Q: What is the target, and where does the binder sit on it?

A: It is a DUF2750 domain-containing protein from Bacillales, possibly a single domain of it. The binder, a nanobody, is modelled against a largely hydrophobic patch of strands and helix, bordered by loops. All structures and binding effects here are computed rather than measured, and may be mistaken.

Q: My target sequence is: MKFIKKFVNKYFSNDMDIFADRLGYCTWSEAKADTFHIFIQPPDLDWYITKLPDNSWAVWNEEGYSPFAFQIFPTWYEAIRTLRNVFEEGNIPEEYWGPEGYENGDDPFSKLPDKSKKIKF

My starting nanobody, numbered sequentially along the chain, is: EVQLLESGGGEVQPGGSLRLSCAASGFTLSSYATHWYRQAPGKQREWVSTINIFGHTTYAESVKGRFTISRDNAKNTLYLQMSSLRAEDTAVYYCARLNIGGEIEFVWGQGTLVTVKP

The predicted pose of the binder on its target:
């Protein structure tokens, strides 16, 4: 285990596996599967919410270097509302808002996202 | 306490130049993406330019080729060099950073007014 973990960390040489570990996942691939893109803050700062293994929700963005800062919320609804407030405060054009995990007509503020409906599946 | 303080605004003729400054305190400027925004009278605040932690710069289409964002890490100061100014550039200019480690919110400066005479 220690040798395999050290080898994997060396090969990926990346703070993304460290970030995944801080979120409670074994690998970034697993954390990514439970991560939902929410909006783009222009020009290119992506904002995400990740469902954590303890059923809480982490809000984060790609500002800085991995491992990224994040804030944990007990519910999706608190997380997504917090991000909507950031989006509106920044006066970001509505075309940049697009929470993953939904079909047309779904309301992200009243319905949990479904990872099977993410573009990257 | 994270603070951003803009200066350098003023009146200028069309085609003129100005350099805006944003002194940052409470954080290391080069450890975060930092931005310039502007708000013209009666309009919504709009994004102008960003410099990320790697030093990569990007610009709104309306200012490309005329504005240059930069920073001086020793002075912990963000700059916006504006040239070829036009009447539509008249606005209050703000520097900004997002805060995520506590409350997730924008941190704005007080703004500095740029007036390009018609």
């Amino acid at each position: 285990m220690k040798f395999i973990k050290k080898f994997v960390n060396k090969y990926f040489s990346n703070d993304m596996d460290i970030f995944a570990d801080r979120l409670g996942y074994c690998t970034w691939s697993e954390a990514k599967a439970d991560t939902f893109h929410i909006f783009i803050q222009p020009p290119d700062l992506d904002w995400y919410i990740t469902k954590l293994p303890d059923n809480s929700w982490a809000v984060w963005n790609e500002e800085g270097y991995s491992p990224f800062a994040f804030q944990i919320f007990p519910t999706w609804y608190e997380a997504i509302r917090t991000l909507r407030n950031v989006f509106e405060e920044g006066n970001i054009p509505e075309e940049y808002w697009g929470p993953e995990g939904y079909e047309n007509g779904d309301d992200p503020f009243s319905k949990l996202p479904d990872k099977s409906k993410k573009i990257k599946f | 306490e994270v603070q951003l303080l803009e200066s350098g605004g003023g009146e200028v003729q069309p085609g003129g130049s100005l350099r805006l400054s944003c002194a940052a305190s409470g954080f290391t400027l080069s450890s975060y993406a930092t931005h310039w925004y502007r708000q013209a009278p009666g309009k919504q605040r709009e994004w102008v330019s960003t410099i990320n932690i790697f030093g990569h710069t990007t610009y709104a289409e309306s200012v490309k080729g005329r504005f240059t964002i930069s920073r001086d890490n020793a002075k912990n100061t963000l700059y916006l060099q504006m040239s070829s100014l036009r009447a539509e550039d008249t606005a209050v200019y703000y520097c900004a950073r997002l805060n995520i480690g506590g409350e997730i919110e924008f941190v704005w400066g007080q703004g500095t007014l740029v007036t390009v005479k018609p």

Suppose Leu98Val were present. Would it become a poorer binder?

A: No, a better one is predicted, and the replacement is kept. In the binder's CDR3, Leu98 rests against target Gln41 and Trp47. Valine keeps only Trp47, while the backbone of binder Phe106 gains a hydrogen bond to target Glu89. The shorter side chain may let the loop settle more comfortably.

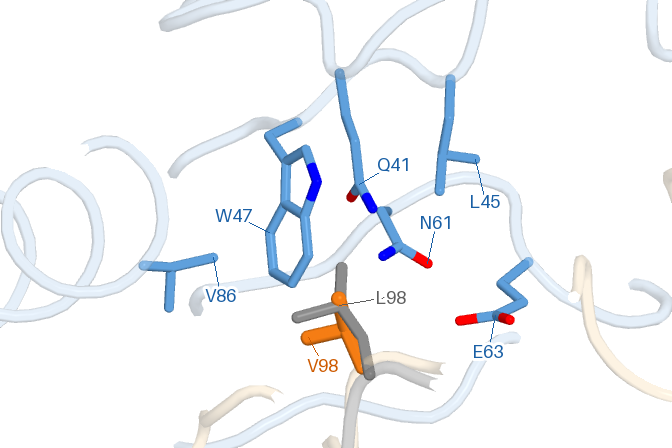
Leu98Val near target Gln41, Trp47 and Val86, with the old side chain gray, the new one orange and target residues blue. These views use one predicted model apiece and draw its polar contacts as dashes; only those that persist from model to model count as bonds in the text.

Q: Would ordering Ser31Asp give me a better binder than I have now?

A: No, an equivalent one is expected, so serine stays. This CDR1 residue shares a backbone-to-backbone hydrogen bond with target Gly64, whereas aspartate only grazes Glu63 and Gly64. That bond seems dispensable.

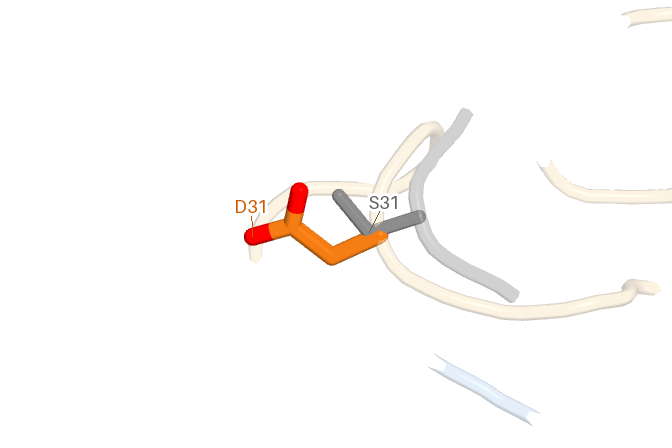
Ser31Asp, with no target residue near enough to draw.

Q: Might the Phe106Lys mutant bind more poorly?

A: Yes, far poorer binding is expected. Phe106, in CDR3, lies against Val86, Glu89 and Gly90 on the target's helix. With lysine, the binder cannot be placed reliably. A flexible, charged chain is probably a poor substitute for a flat ring there.

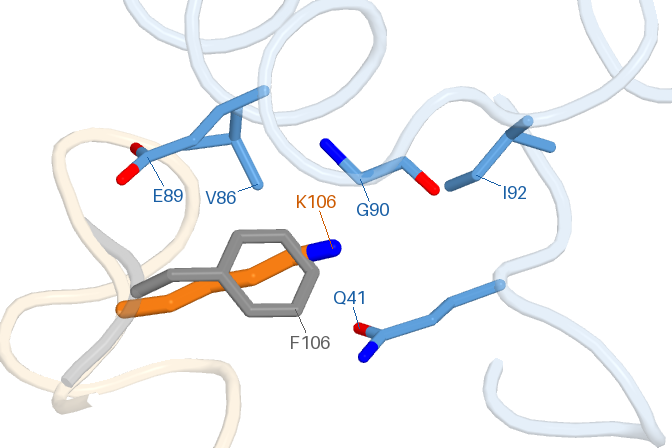
Phe106Lys overlaid on the earlier pose, near target Val86, Glu89 and Gly90.

Q: Suppose Phe106Ser were present instead. Would the binder be poorer?

A: Yes, far poorer in the prediction, so phenylalanine stays. No dependable arrangement emerges, but serine is presumably too small and polar to cover the helix.

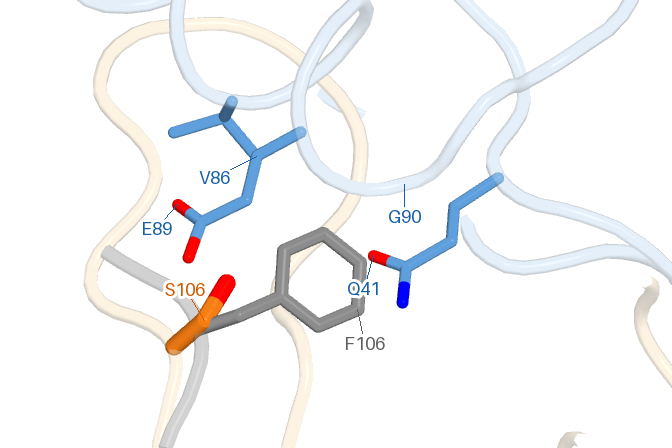
Phe106Ser overlaid on the earlier pose, near target Val86, Glu89 and Gly90.

Q: Would ordering Ile100Leu give me a better binder?

A: No, a worse one is predicted. Ile100, in CDR3, touches target Trp47, Asn61, Ala69 and Phe70. Leucine keeps Trp47 and Ala69, trades the others for Trp60, and hydrogen-bonds through its backbone to Gln71. The two side chains are equal in size, so isoleucine's branching may fit better.

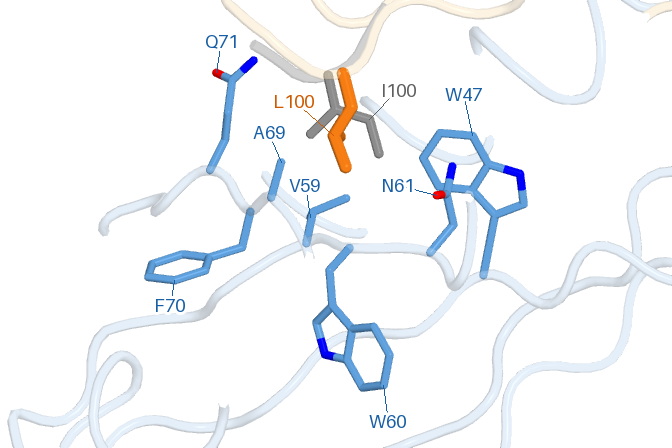
Ile100Leu among target Trp47, Trp60, Asn61, Ala69, Phe70 and Gln71.

Q: Might the Ser31Ala mutant bind more poorly?

A: Yes, poorer binding is expected. Alanine merely brushes target Gly64, without serine's backbone bond, and binder Phe106 loses its bond to target Glu89. Since aspartate gives up the Gly64 bond harmlessly, the distant loss may matter more, though the contacts do not show how it arises.

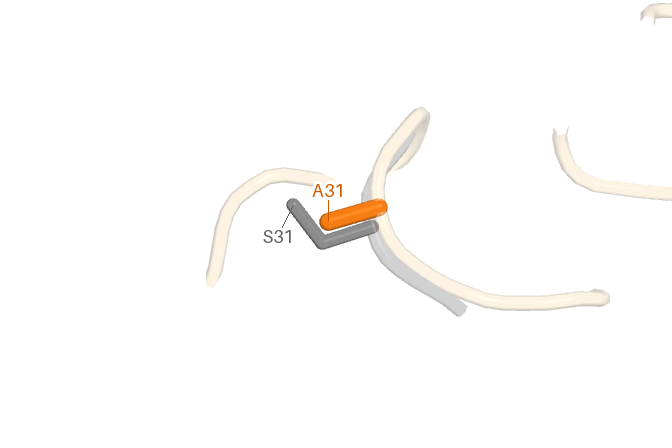
Ser31Ala, with no target residue near enough to draw.

Q: Suppose Phe106Trp were present. Would the binder be poorer?

A: No, a better one is predicted, and this joins Leu98Val in the best design so far. Tryptophan still covers target Val86, Glu89 and Gly90, and exchanges the Glu89 hydrogen bond for one to Val86's backbone. Binder Tyr37 gains a bond to target Gly90's backbone, and binder Phe54 settles against target Gly64 and Tyr65. A broader ring with an NH donor plausibly suits this helix.

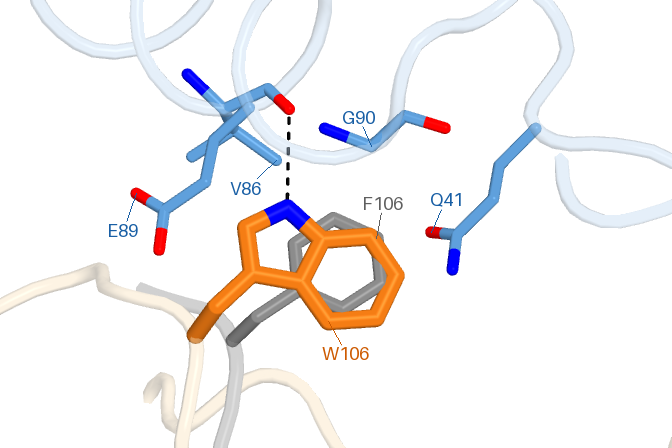
Phe106Trp beside target Gln41, Val86, Glu89 and Gly90.

Q: Would ordering Ser31Gly improve on that?

A: No, the mutant is predicted to be equivalent and is set aside. Ser31 now has no stable target contact, and glycine only skims target Glu63 and Gly64. Binder Phe54 loses touch with Gly64 at no evident cost.

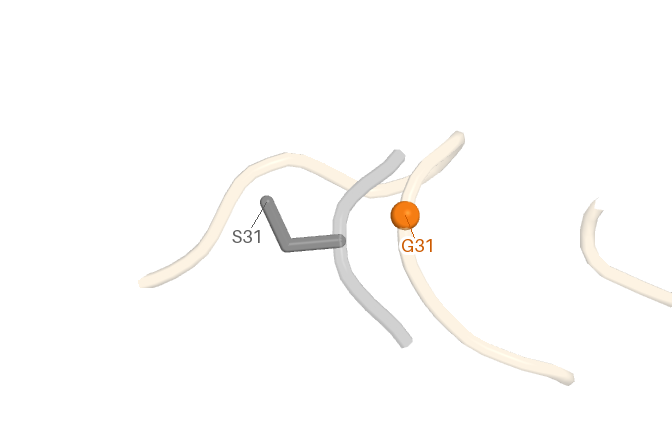
Ser31Gly, with no target residue near enough to draw.

Q: Might the Phe54Asn mutant bind more poorly?

A: No, similar binding is expected, and phenylalanine stays. Its ring, in CDR2, leans on target Gly64 and Tyr65, while asparagine makes no lasting contact. Binder Gln44 also leaves target Asn91. New hydrogen bonds, from binder Ser31 to target Gly64 and binder Asn52 to target Asp44, may compensate.

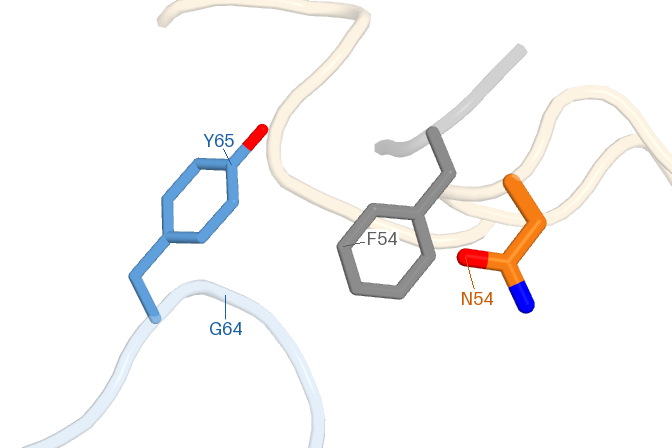
Phe54Asn beside target Gly64 and Tyr65.

Q: Suppose Ala33Ser, His56Arg and Gly101Arg were present together. Would the binder be poorer?

A: No, a better one is predicted, and all three carry forward. In CDR1, Ser33 keeps alanine's backbone bond to target Glu63. In CDR2, Arg56 forms a salt bridge with target Asp44, where histidine has no regular partner. In CDR3, Arg101 grazes target Gln71, as glycine does, and also Ala69. Binder Ile100 gains a backbone bond to Gln71. The salt bridge is a tempting explanation, but no mutant separates the three replacements.

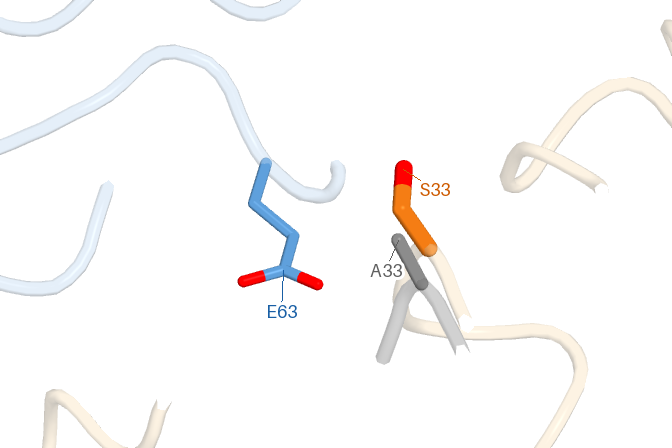
Ala33Ser beside target Glu63.

Q: Would ordering Phe54Asn in this new background give me a better binder?

A: No, an equivalent one is expected, so it is not adopted. The ring's contact with target Tyr65 disappears and asparagine supplies nothing steady in return, suggesting that this contact contributes little.

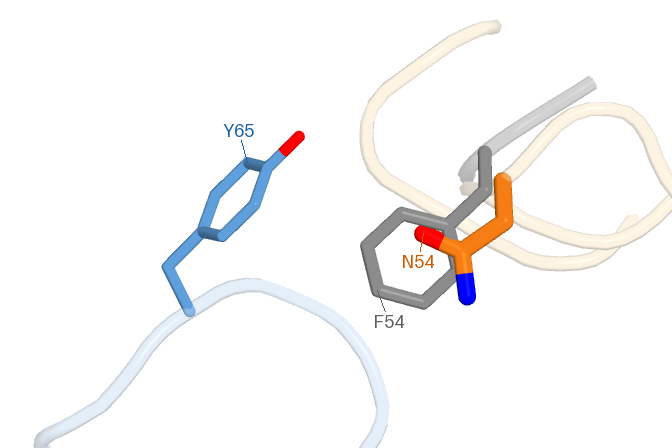
Phe54Asn beside target Tyr65.

Q: Might a mutant with Ser31Gly, Ile53Lys and Glu103Gly bind more poorly?

A: No, predicted binding is similar, and the best design so far stands. Gly31 turns a light touch on target Gly64 into a backbone bond. In CDR2, Lys53 bonds to the backbones of target Glu62 and Gly64, replacing isoleucine's packing against Gly64. In CDR3, Glu103 has no steady contact, but Gly103's backbone bonds to target Gln71. Binder Ile100 loses its own Gln71 bond and gains target Phe70, while binder Tyr32 and Asn52 reach target Gly64 and Asp44, respectively. The added hydrogen bonds may only repay the cost of displacing water.

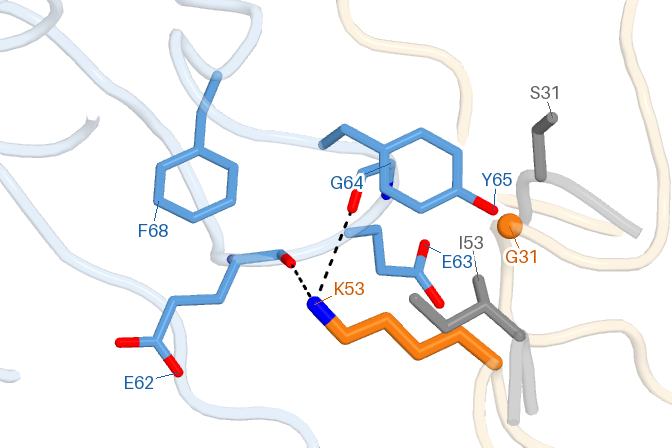
Ile53Lys and Ser31Gly near target Glu62, Glu63, Gly64 and Tyr65.

Q: Suppose only Ser31Gly were added. Would the binder be poorer?

A: No, it is predicted to be about as good, and serine remains. Serine brushes target Gly64, and glycine brushes Glu63 and Gly64, so the interface hardly changes.

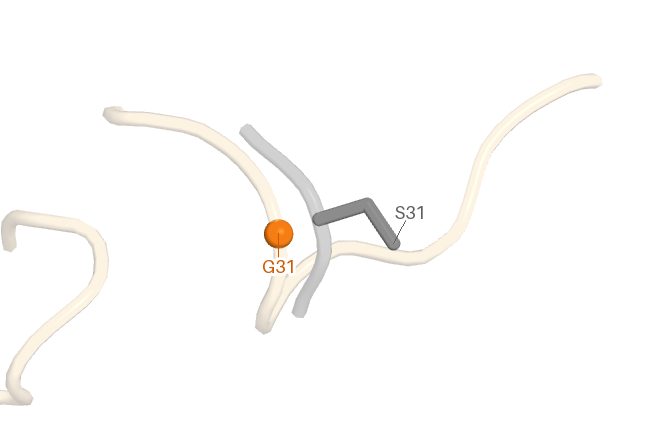
Ser31Gly, with no target residue near enough to draw.

Q: Would ordering Tyr32His, Ser33Asn and Ile104Tyr together give me a better binder?

A: No, a far worse one is predicted. Before the change, binder Tyr32 grazes target Glu63 and Ser33's backbone bonds to it, while Ile104, in CDR3, nestles among target Trp47, Val59, Gln71, Phe73 and Thr82. The mutant has no trustworthy placement. Tyrosine may be too bulky and polar for that pocket, but the CDR1 replacements could also be responsible.

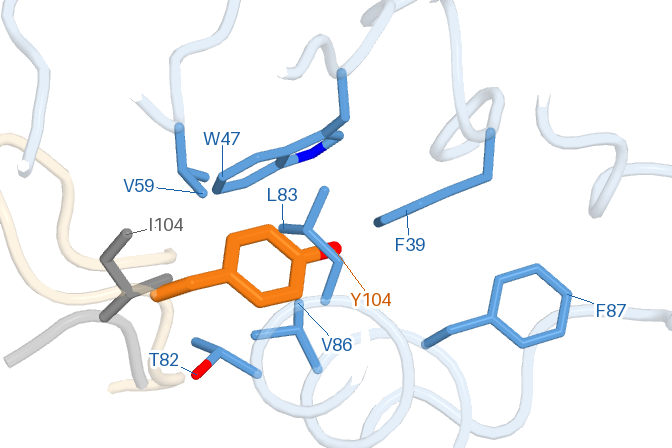
Ile104Tyr overlaid on the earlier pose, among target Trp47, Val59, Thr82 and Val86.

Q: Might the Ile100Ala mutant bind more poorly?

A: Yes, poorer binding is expected. Ile100 now sits against target Trp47, Trp60 and Ala69, with its backbone bonded to Gln71. Alanine lacks that bond and scarcely reaches Trp47, Asn61, Ala69 and Phe70, and binder Ile104 loses target Phe73. Together with leucine's result, this suggests that both bulk and shape count.

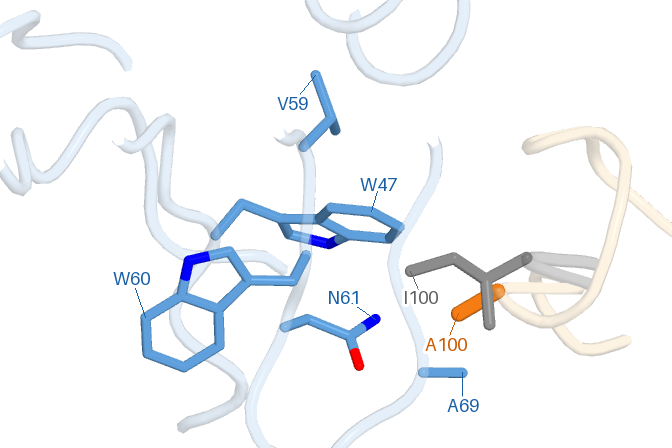
Ile100Ala near target Trp47, Trp60, Asn61 and Ala69.

Q: Suppose Trp106Asn were present. Would the binder be poorer?

A: Yes, far poorer by prediction. Tryptophan covers target Val86, Glu89 and Gly90, whereas asparagine leaves the binder's position uncertain. As with lysine and serine, the ability to hydrogen-bond apparently cannot replace an aromatic face.

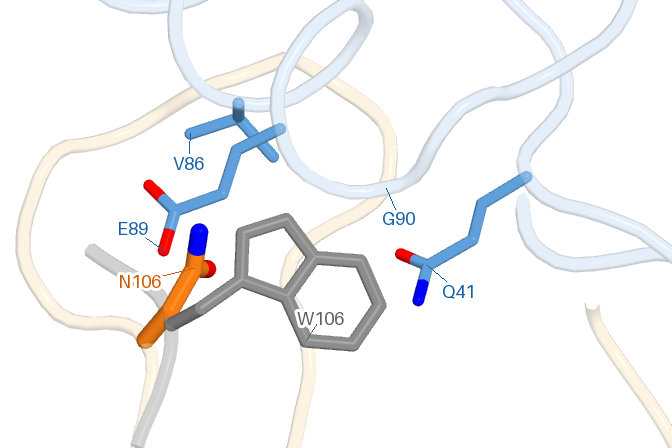
Trp106Asn overlaid on the earlier pose, near target Val86, Glu89 and Gly90.

Q: Which design is best overall?

A: The one carrying Ala33Ser, His56Arg, Leu98Val, Gly101Arg and Phe106Trp. It is predicted to bind far better than the start, with a confidently modelled interface.

Its sequence is: EVQLLESGGGEVQPGGSLRLSCAASGFTLSSYSTHWYRQAPGKQREWVSTINIFGRTTYAESVKGRFTISRDNAKNTLYLQMSSLRAEDTAVYYCARVNIRGEIEWVWGQGTLVTVKP

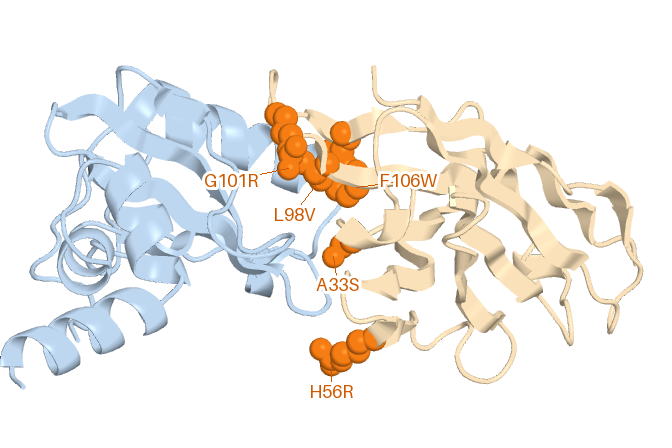
The whole final complex, with the target pale blue, the binder pale orange and side chains that differ from the start as orange spheres.

Q: What does this target want from a binder?

A: The predictions favor a closely fitted, hydrophobic CDR3. Binder position 106 needs a large aromatic against the target's helix, with tryptophan ahead of phenylalanine. Around target Trp47, they prefer valine to leucine at binder position 98, and isoleucine to leucine or alanine at 100. Binder Ile104 fills the neighboring pocket, though it is never varied alone.

They also favor binder Ser33, Arg56 and Arg101 as a set, with Arg56 paired to target Asp44. Binder position 54 tolerates asparagine, and 31 tolerates aspartate or glycine, though alanine fares worse. Above all, the predictions argue against small polar or charged residues at 106, and against combining Tyr32His, Ser33Asn and Ile104Tyr.